Target, the ribosomal silencing factor RsfS from Chloroflexota: MRLDTLELAHLLIETILDKKGSNITLLDIREQALFADYFLICEGENERQLLAMAESIRQDAKEKANLVGGPIEGDPSYGWVLIDFGDLIVHLFSPEKRRYYNLEELWGEAHTVLSMQ

Starting binder, a nanobody numbered sequentially along its chain: EVQLVESGGGLVQPGGSLRLSCAASGRINRNVRMAWFRQAPGQEREFVAGINRLIKELLYADSVRGRFTNSRDNSKNTLYLQMNSLRAEDTAVYYCAASNSRSLEFDTSAFEYAYWGQGTLVTVSS

This is the structural model for those sequences.
Amino acid sequence: MRLDTLELAHLLIETILDKKGSNITLLDIREQALFADYFLICEGENERQLLAMAESIRQDAKEKANLVGGPIEGDPSYGWVLIDFGDLIVHLFSPEKRRYYNLEELWGEAHTVLSMQ
Amino acid sequence: EVQLVESGGGLVQPGGSLRLSCAASGRINRNVRMAWFRQAPGQEREFVAGINRLIKELLYADSVRGRFTNSRDNSKNTLYLQMNSLRAEDTAVYYCAASNSRSLEFDTSAFEYAYWGQGTLVTVSS
Repeated sequence: MRLDTLELAHLLIETILDKKGSNITLLDIREQALFADYFLICEGENERQLLAMAESIRQDAKEKANLVGGPIEGDPSYGWVLIDFGDLIVHLFSPEKRRYYNLEELWGEAHTVLSMQ
Repeated sequence: EVQLVESGGGLVQPGGSLRLSCAASGRINRNVRMAWFRQAPGQEREFVAGINRLIKELLYADSVRGRFTNSRDNSKNTLYLQMNSLRAEDTAVYYCAASNSRSLEFDTSAFEYAYWGQGTLVTVSS
């Protein structure tokens, strides 16, 4: 059975937590954008962790939600990668790049669905 | 099927202004990178202006920065190029382009854009 987008986001939060990801924010951007419905944003401490989280996210979406996401985009050594699931875009940042791009402030009119450290 | 249709080209005096429109249909509403390119006779298409909606960034070629403004109407799937302070060197066919990926990098190469309109002619002359 295929999960809806919000259910997928909650599933993937568990994946992020299992991989020791942190600073998880889910934004509802449906009123600000036509290209996606939600951003799921999180942090990893280093390049290896960012890649491990990204691979696990793609794996869990496929195995648990029967959803094949796009390829991992961006560069873990740069400190920003993303996975495109269509209506949900998952962003994985190093702490430095999280602060630099500051998507939460950039998309500050969006509703924050959840936020956890 | 994705289609892009440009409009708004025409003849204008130097120093004048034009506003180009690019109406998009089909699945293009999910593209986060759209751009304007132009092609003068005997030249390759050159990047003019682009937008990445993911990070809300705009990029302009040096030759048009400060004179052209790229924007998108969220209620319509339409990209606009406001061209001010036009010069004879801006004379070209202007093309709207869209990417089929959500790449994080800005790219000014025409090869990175999958969808193209048929173009609208802008002529700047006395």

The site centres on a target sheet bearing Phe39, Trp80, Leu82, Ile89, His91 and Phe93. Around it lie Phe35, a helical stretch from Tyr101 to Leu106 followed by Trp107, and the acidic Glu73, Asp84, Asp87 and Glu109. The nanobody approaches with all three CDR loops and serves as the first lead. Every structure and every effect on binding described here is computed, and none is measured.

The first candidate, I55V with R102E, is a poorer predicted binder than the start. No reliable placement emerges for it. In the starting binder, Ile55 of CDR2 rests on target Trp80, and Arg102 of CDR3 forms a salt bridge with target Asp84. Glutamate would set like charges together, a plausible cause, although the shorter valine may contribute.

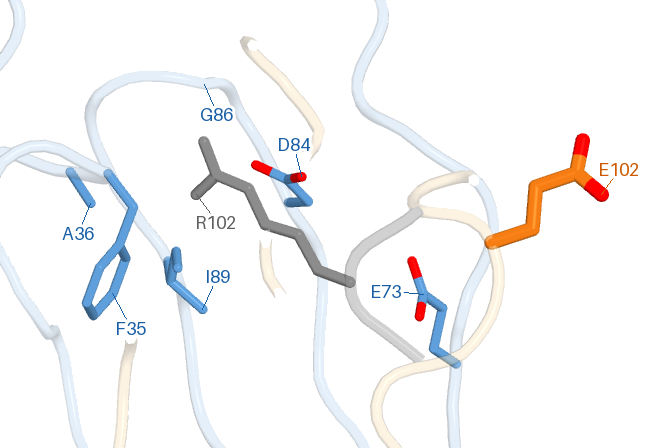
R102E, overlaid on the earlier pose near target Phe35, Glu73 and Asp84, with the old side chain gray, the new one orange and target residues blue. In every panel, a dashed line is a polar contact in that particular model; the discussion ignores those that don't recur across predictions.

Combining V32F in CDR1 with L104F in CDR3 leaves predicted affinity about level. Binder Phe32 keeps the contact with target Phe35 and reaches Ile89, which binder Arg102 relinquishes. Binder Phe104 stays against target Gly74 and Trp80 but exchanges Leu82 for Tyr78. The larger rings seem merely to redistribute contacts, and neither is kept.

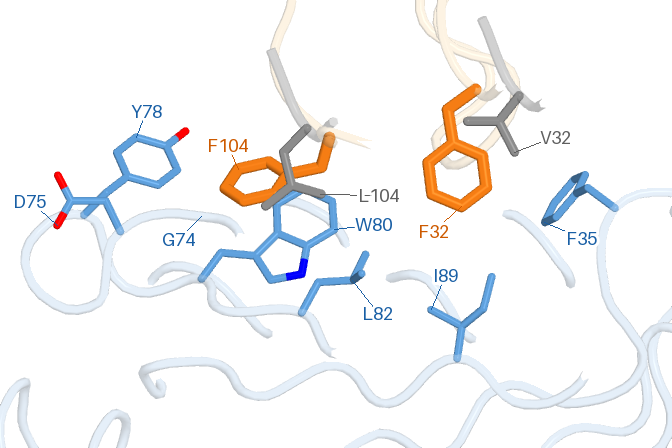
L104F and V32F among target Phe35, Tyr78, Trp80, Leu82 and Ile89.

With L54I and K56R, both in CDR2, predicted affinity rises. Like leucine, binder Ile54 meets target Phe35, Phe39 and His91 and makes a backbone hydrogen bond to Trp107, but it also touches Leu103. Binder Arg56 preserves lysine's contacts with target Leu106 and Trp107, and its longer reach adds a salt bridge to Glu109. Either addition could explain the gain. This candidate becomes the current lead.

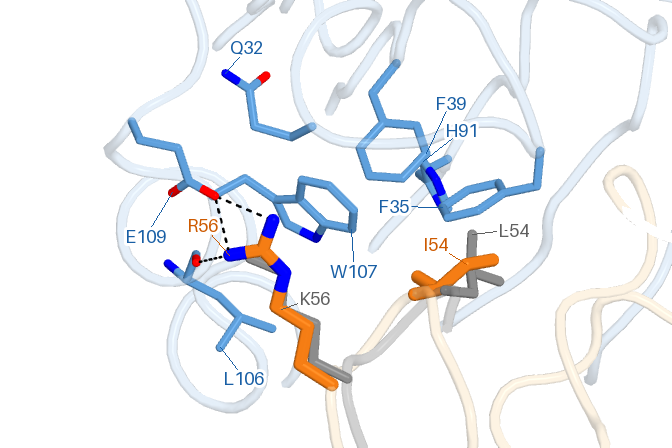
L54I and K56R beside target Phe35, Phe39, His91, Leu106, Trp107 and Glu109.

The candidate carrying I54E and S101A scores below the current lead, and its position on the target is uncertain. Glutamate would bring a charge into the largely nonpolar surroundings of binder Ile54, where shedding water is costly. Alanine lacks the hydroxyl of binder Ser101, which hydrogen-bonds to target Glu73. Either could be responsible, and both are discarded.

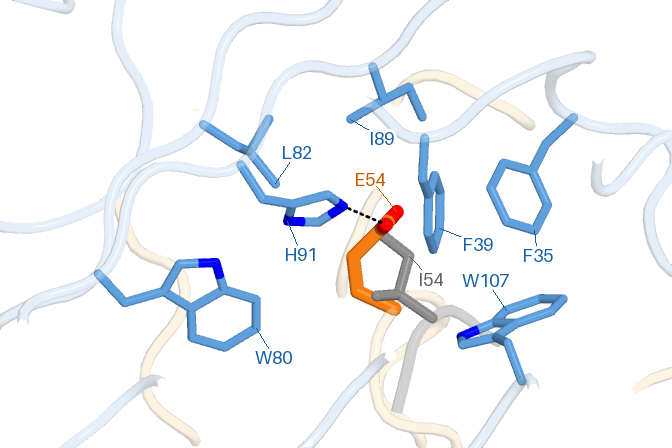
I54E with target Phe35, Phe39, His91 and Trp107.

R102K alone is expected to be a much stronger binder. Lysine retains arginine's salt bridge to target Asp84, its backbone hydrogen bond to Glu73 and its contacts with Leu82 and Ile89. A hydrogen bond to the backbone of target Phe35 disappears, while binder Leu104 gains target Phe93. Perhaps the slimmer cation lets CDR3 settle better against the sheet. The current lead now includes Lys102.

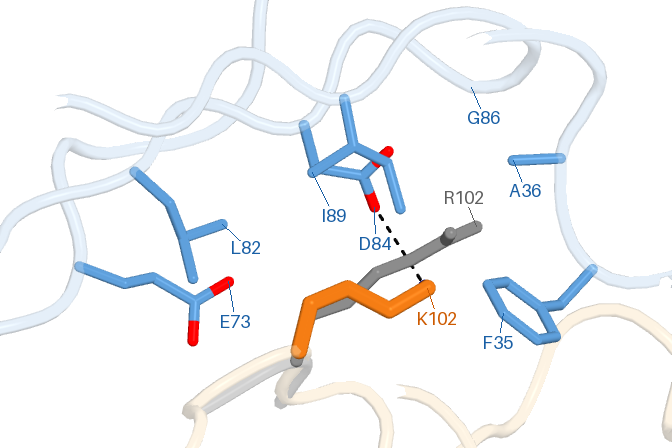
R102K near target Phe35, Glu73, Leu82, Asp84 and Ile89.

Predicted affinity falls sharply with N31H and S103F. Binder His31 hydrogen-bonds to target Asp84, where asparagine had no lasting partner. Binder Phe103 lies against target Phe35, Leu82, Asp84 and Ile89, whereas serine only grazed Glu73 and Trp80. However, binder Arg30 trades its salt bridge with target Asp87 for one with Asp84, and binder Leu104 leaves target Phe93. The new contacts appear to disturb a better arrangement.

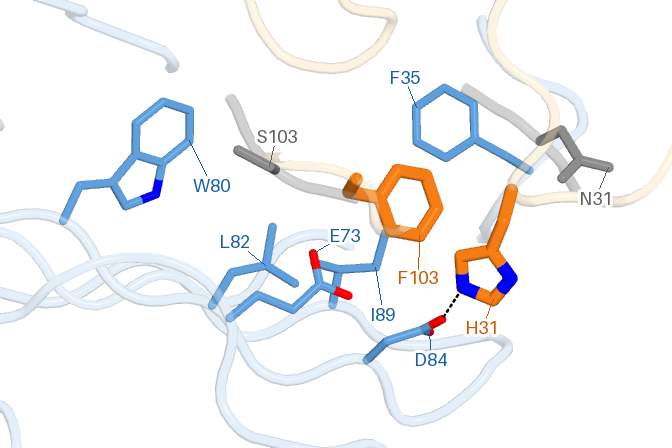
S103F and N31H among target Phe35, Glu73, Leu82, Asp84 and Ile89.

Pairing S103F with L58P in CDR2 gives a far poorer predicted binder. Binder position 58 makes no persistent target contact as leucine or proline. Here binder Phe103 offers only a backbone hydrogen bond to target Glu73, and binder Leu104 again loses target Phe93. The recurrence suggests that a ring fits badly at 103, though proline could also distort CDR2.

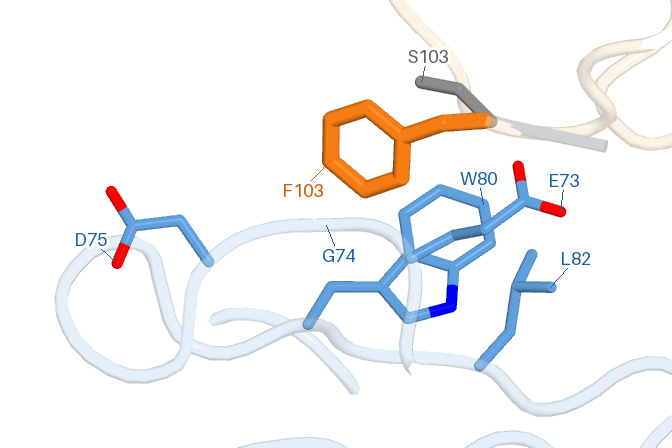
S103F near target Glu73, Trp80 and Leu82.

R56K together with K102H scores far below the current lead. Returning binder position 56 to lysine removes the salt bridge to target Glu109. Binder His102 hydrogen-bonds to target Glu73 but, being shorter and mostly uncharged, gives up the Asp84 salt bridge and the Ile89 contact. Binder Leu104 also parts from target Phe93 and Tyr101. The lost charge pairing is a likely cause, but the substitutions cannot be weighed separately.

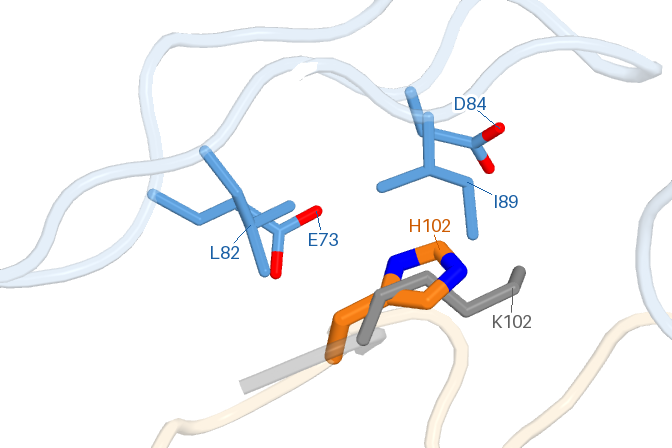
K102H with target Glu73, Leu82, Asp84 and Ile89.

The next candidate, I55F with S101K, is expected to be a much weaker binder. In the current lead, Ile55 rests on target Tyr101, and phenylalanine extends this contact to Leu103 and Leu106. Binder Lys101, despite its complementary charge, only brushes target Glu73 and loses serine's hydrogen bond. That bond may be worth more than the added nonpolar contact, or the ring may crowd the helix.

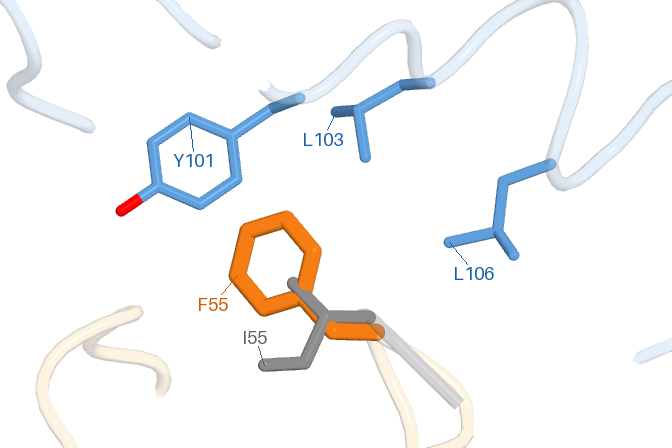
I55F against target Tyr101, Leu103 and Leu106.

E105D makes no appreciable difference to predicted affinity. The shorter aspartate loses the contact that binder Glu105 makes with target Trp80, while binder Ser103 gains a hydrogen bond to target Glu73. The effects may cancel, or both may be minor. The current lead keeps glutamate.

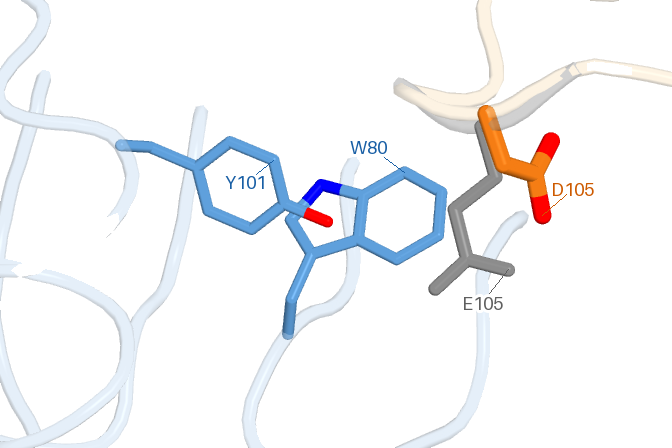
E105D near target Trp80 and Tyr101.

A candidate with V32T and R53F scores about level with the current lead. Both binder positions touch target Phe35 before and after substitution. Threonine resembles valine in shape, and an aromatic ring can cover a nonpolar surface much as arginine's long side chain does. The charge at 53 therefore seems dispensable. The pair is not adopted.

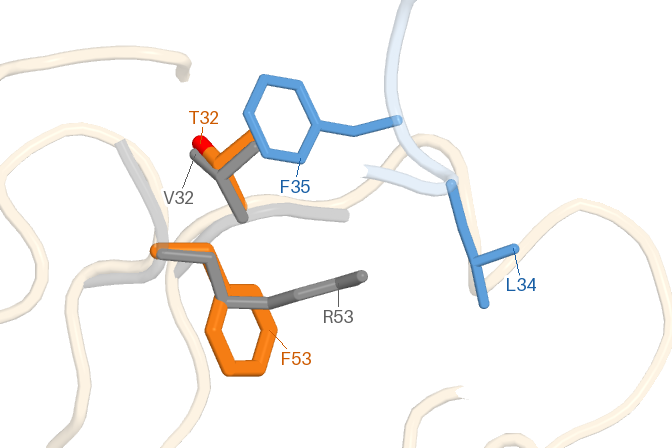
R53F and V32T beside target Leu34 and Phe35.

Introducing R56S and S101R lowers predicted affinity. Binder Ser56 no longer reaches target Leu106, Trp107 or Glu109, all of which arginine engaged. Binder Arg101 merely skims target Glu73 and Gly74, without serine's hydrogen bond. As with lysine at 101, a nearby opposite charge does not ensure a salt bridge. Both losses plausibly contribute.

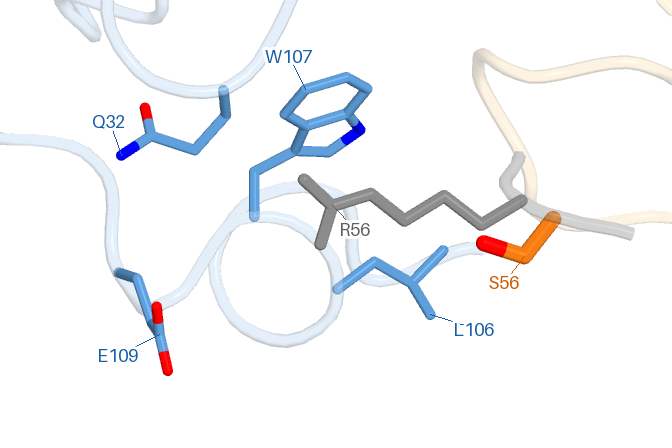
R56S near target Leu106, Trp107 and Glu109.

S103R with E105P yields a far poorer predicted binder. Binder Arg103 finds no stable partner, and Pro105 replaces glutamate's contact with target Trp80 by glancing approaches to Tyr78 and Tyr101. Binder Ser101 and Lys102 both lose their hydrogen bonds to target Glu73. This suggests a reshaped CDR3, which either the bulky arginine or the rigid proline could cause.

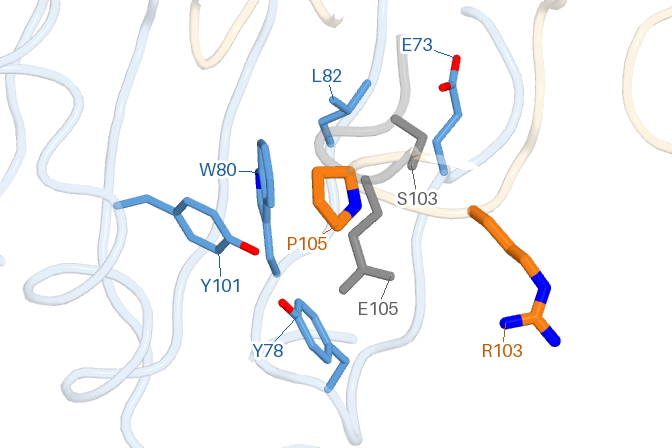
E105P and S103R among target Glu73, Tyr78, Trp80 and Tyr101.

V32T combined with A114D in CDR3 scores above the current lead. Binder Thr32 touches target Phe35 just as valine does, position 114 has no lasting target contact in either form, and binder Ile54 loses target His91. These contacts do not explain the gain. V32T also appeared in a neutral pair, which hints at a role for Asp114 without isolating it. Both are carried forward.

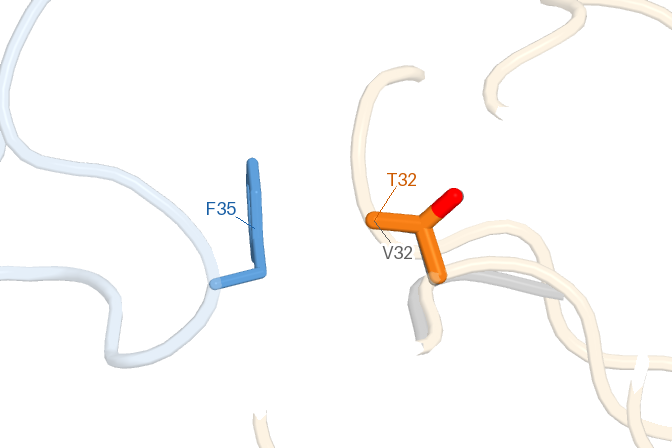
V32T beside target Phe35.

With R53N alone, predicted affinity falls steeply. Binder Asn53 still touches target Phe35, but in CDR3, Leu104 loses target Phe93 and Glu105 loses target Trp80. Since phenylalanine was tolerated at 53 alongside V32T, the missing charge is an unlikely explanation. A large side chain may instead be needed to hold the binder at a favorable angle. Arg53 stays.

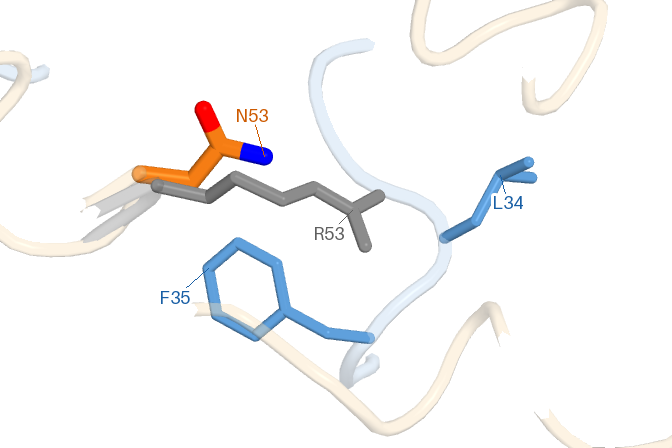
R53N beside target Leu34 and Phe35.

The best design overall carries V32T, L54I, K56R, R102K and A114D. It is expected to be a much stronger binder than the start, and its interface is modelled with confidence.

Final sequence: EVQLVESGGGLVQPGGSLRLSCAASGRINRNTRMAWFRQAPGQEREFVAGINRIIRELLYADSVRGRFTNSRDNSKNTLYLQMNSLRAEDTAVYYCAASNSKSLEFDTSAFEYDYWGQGTLVTVSS

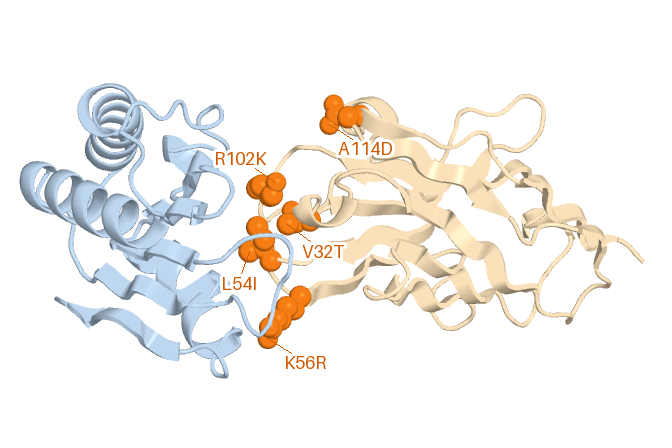
The final complex, with the target pale blue, the binder pale orange and side chains that differ from the start shown as orange spheres.

Against this target, the predictions favor a nonpolar centre bordered by well-placed charges. In CDR2, they favor a large side chain at 53 against target Phe35, isoleucine at 54 against Phe35 and Phe39, isoleucine at 55 against Tyr101, and arginine at 56 spanning Leu106, Trp107 and Glu109. In CDR1, Arg30 pairs with target Asp87, and valine or threonine at 32 suits Phe35.

In CDR3, the clearest preference is lysine at 102, paired with target Asp84. The favored neighbors are serine at 101, bonded to target Glu73, a small residue at 103, and leucine at 104 against target Trp80, Phe93 and Tyr101. Several poorer candidates lose that Phe93 contact.

The predictions argue directly against asparagine at binder position 53. On the less certain evidence of paired substitutions, they also disfavor acids at 54 or 102, long cations at 101, bulk at 103, proline at 105 and giving up Arg56. Additional contacts alone do not ensure higher predicted affinity, especially when they displace existing ones.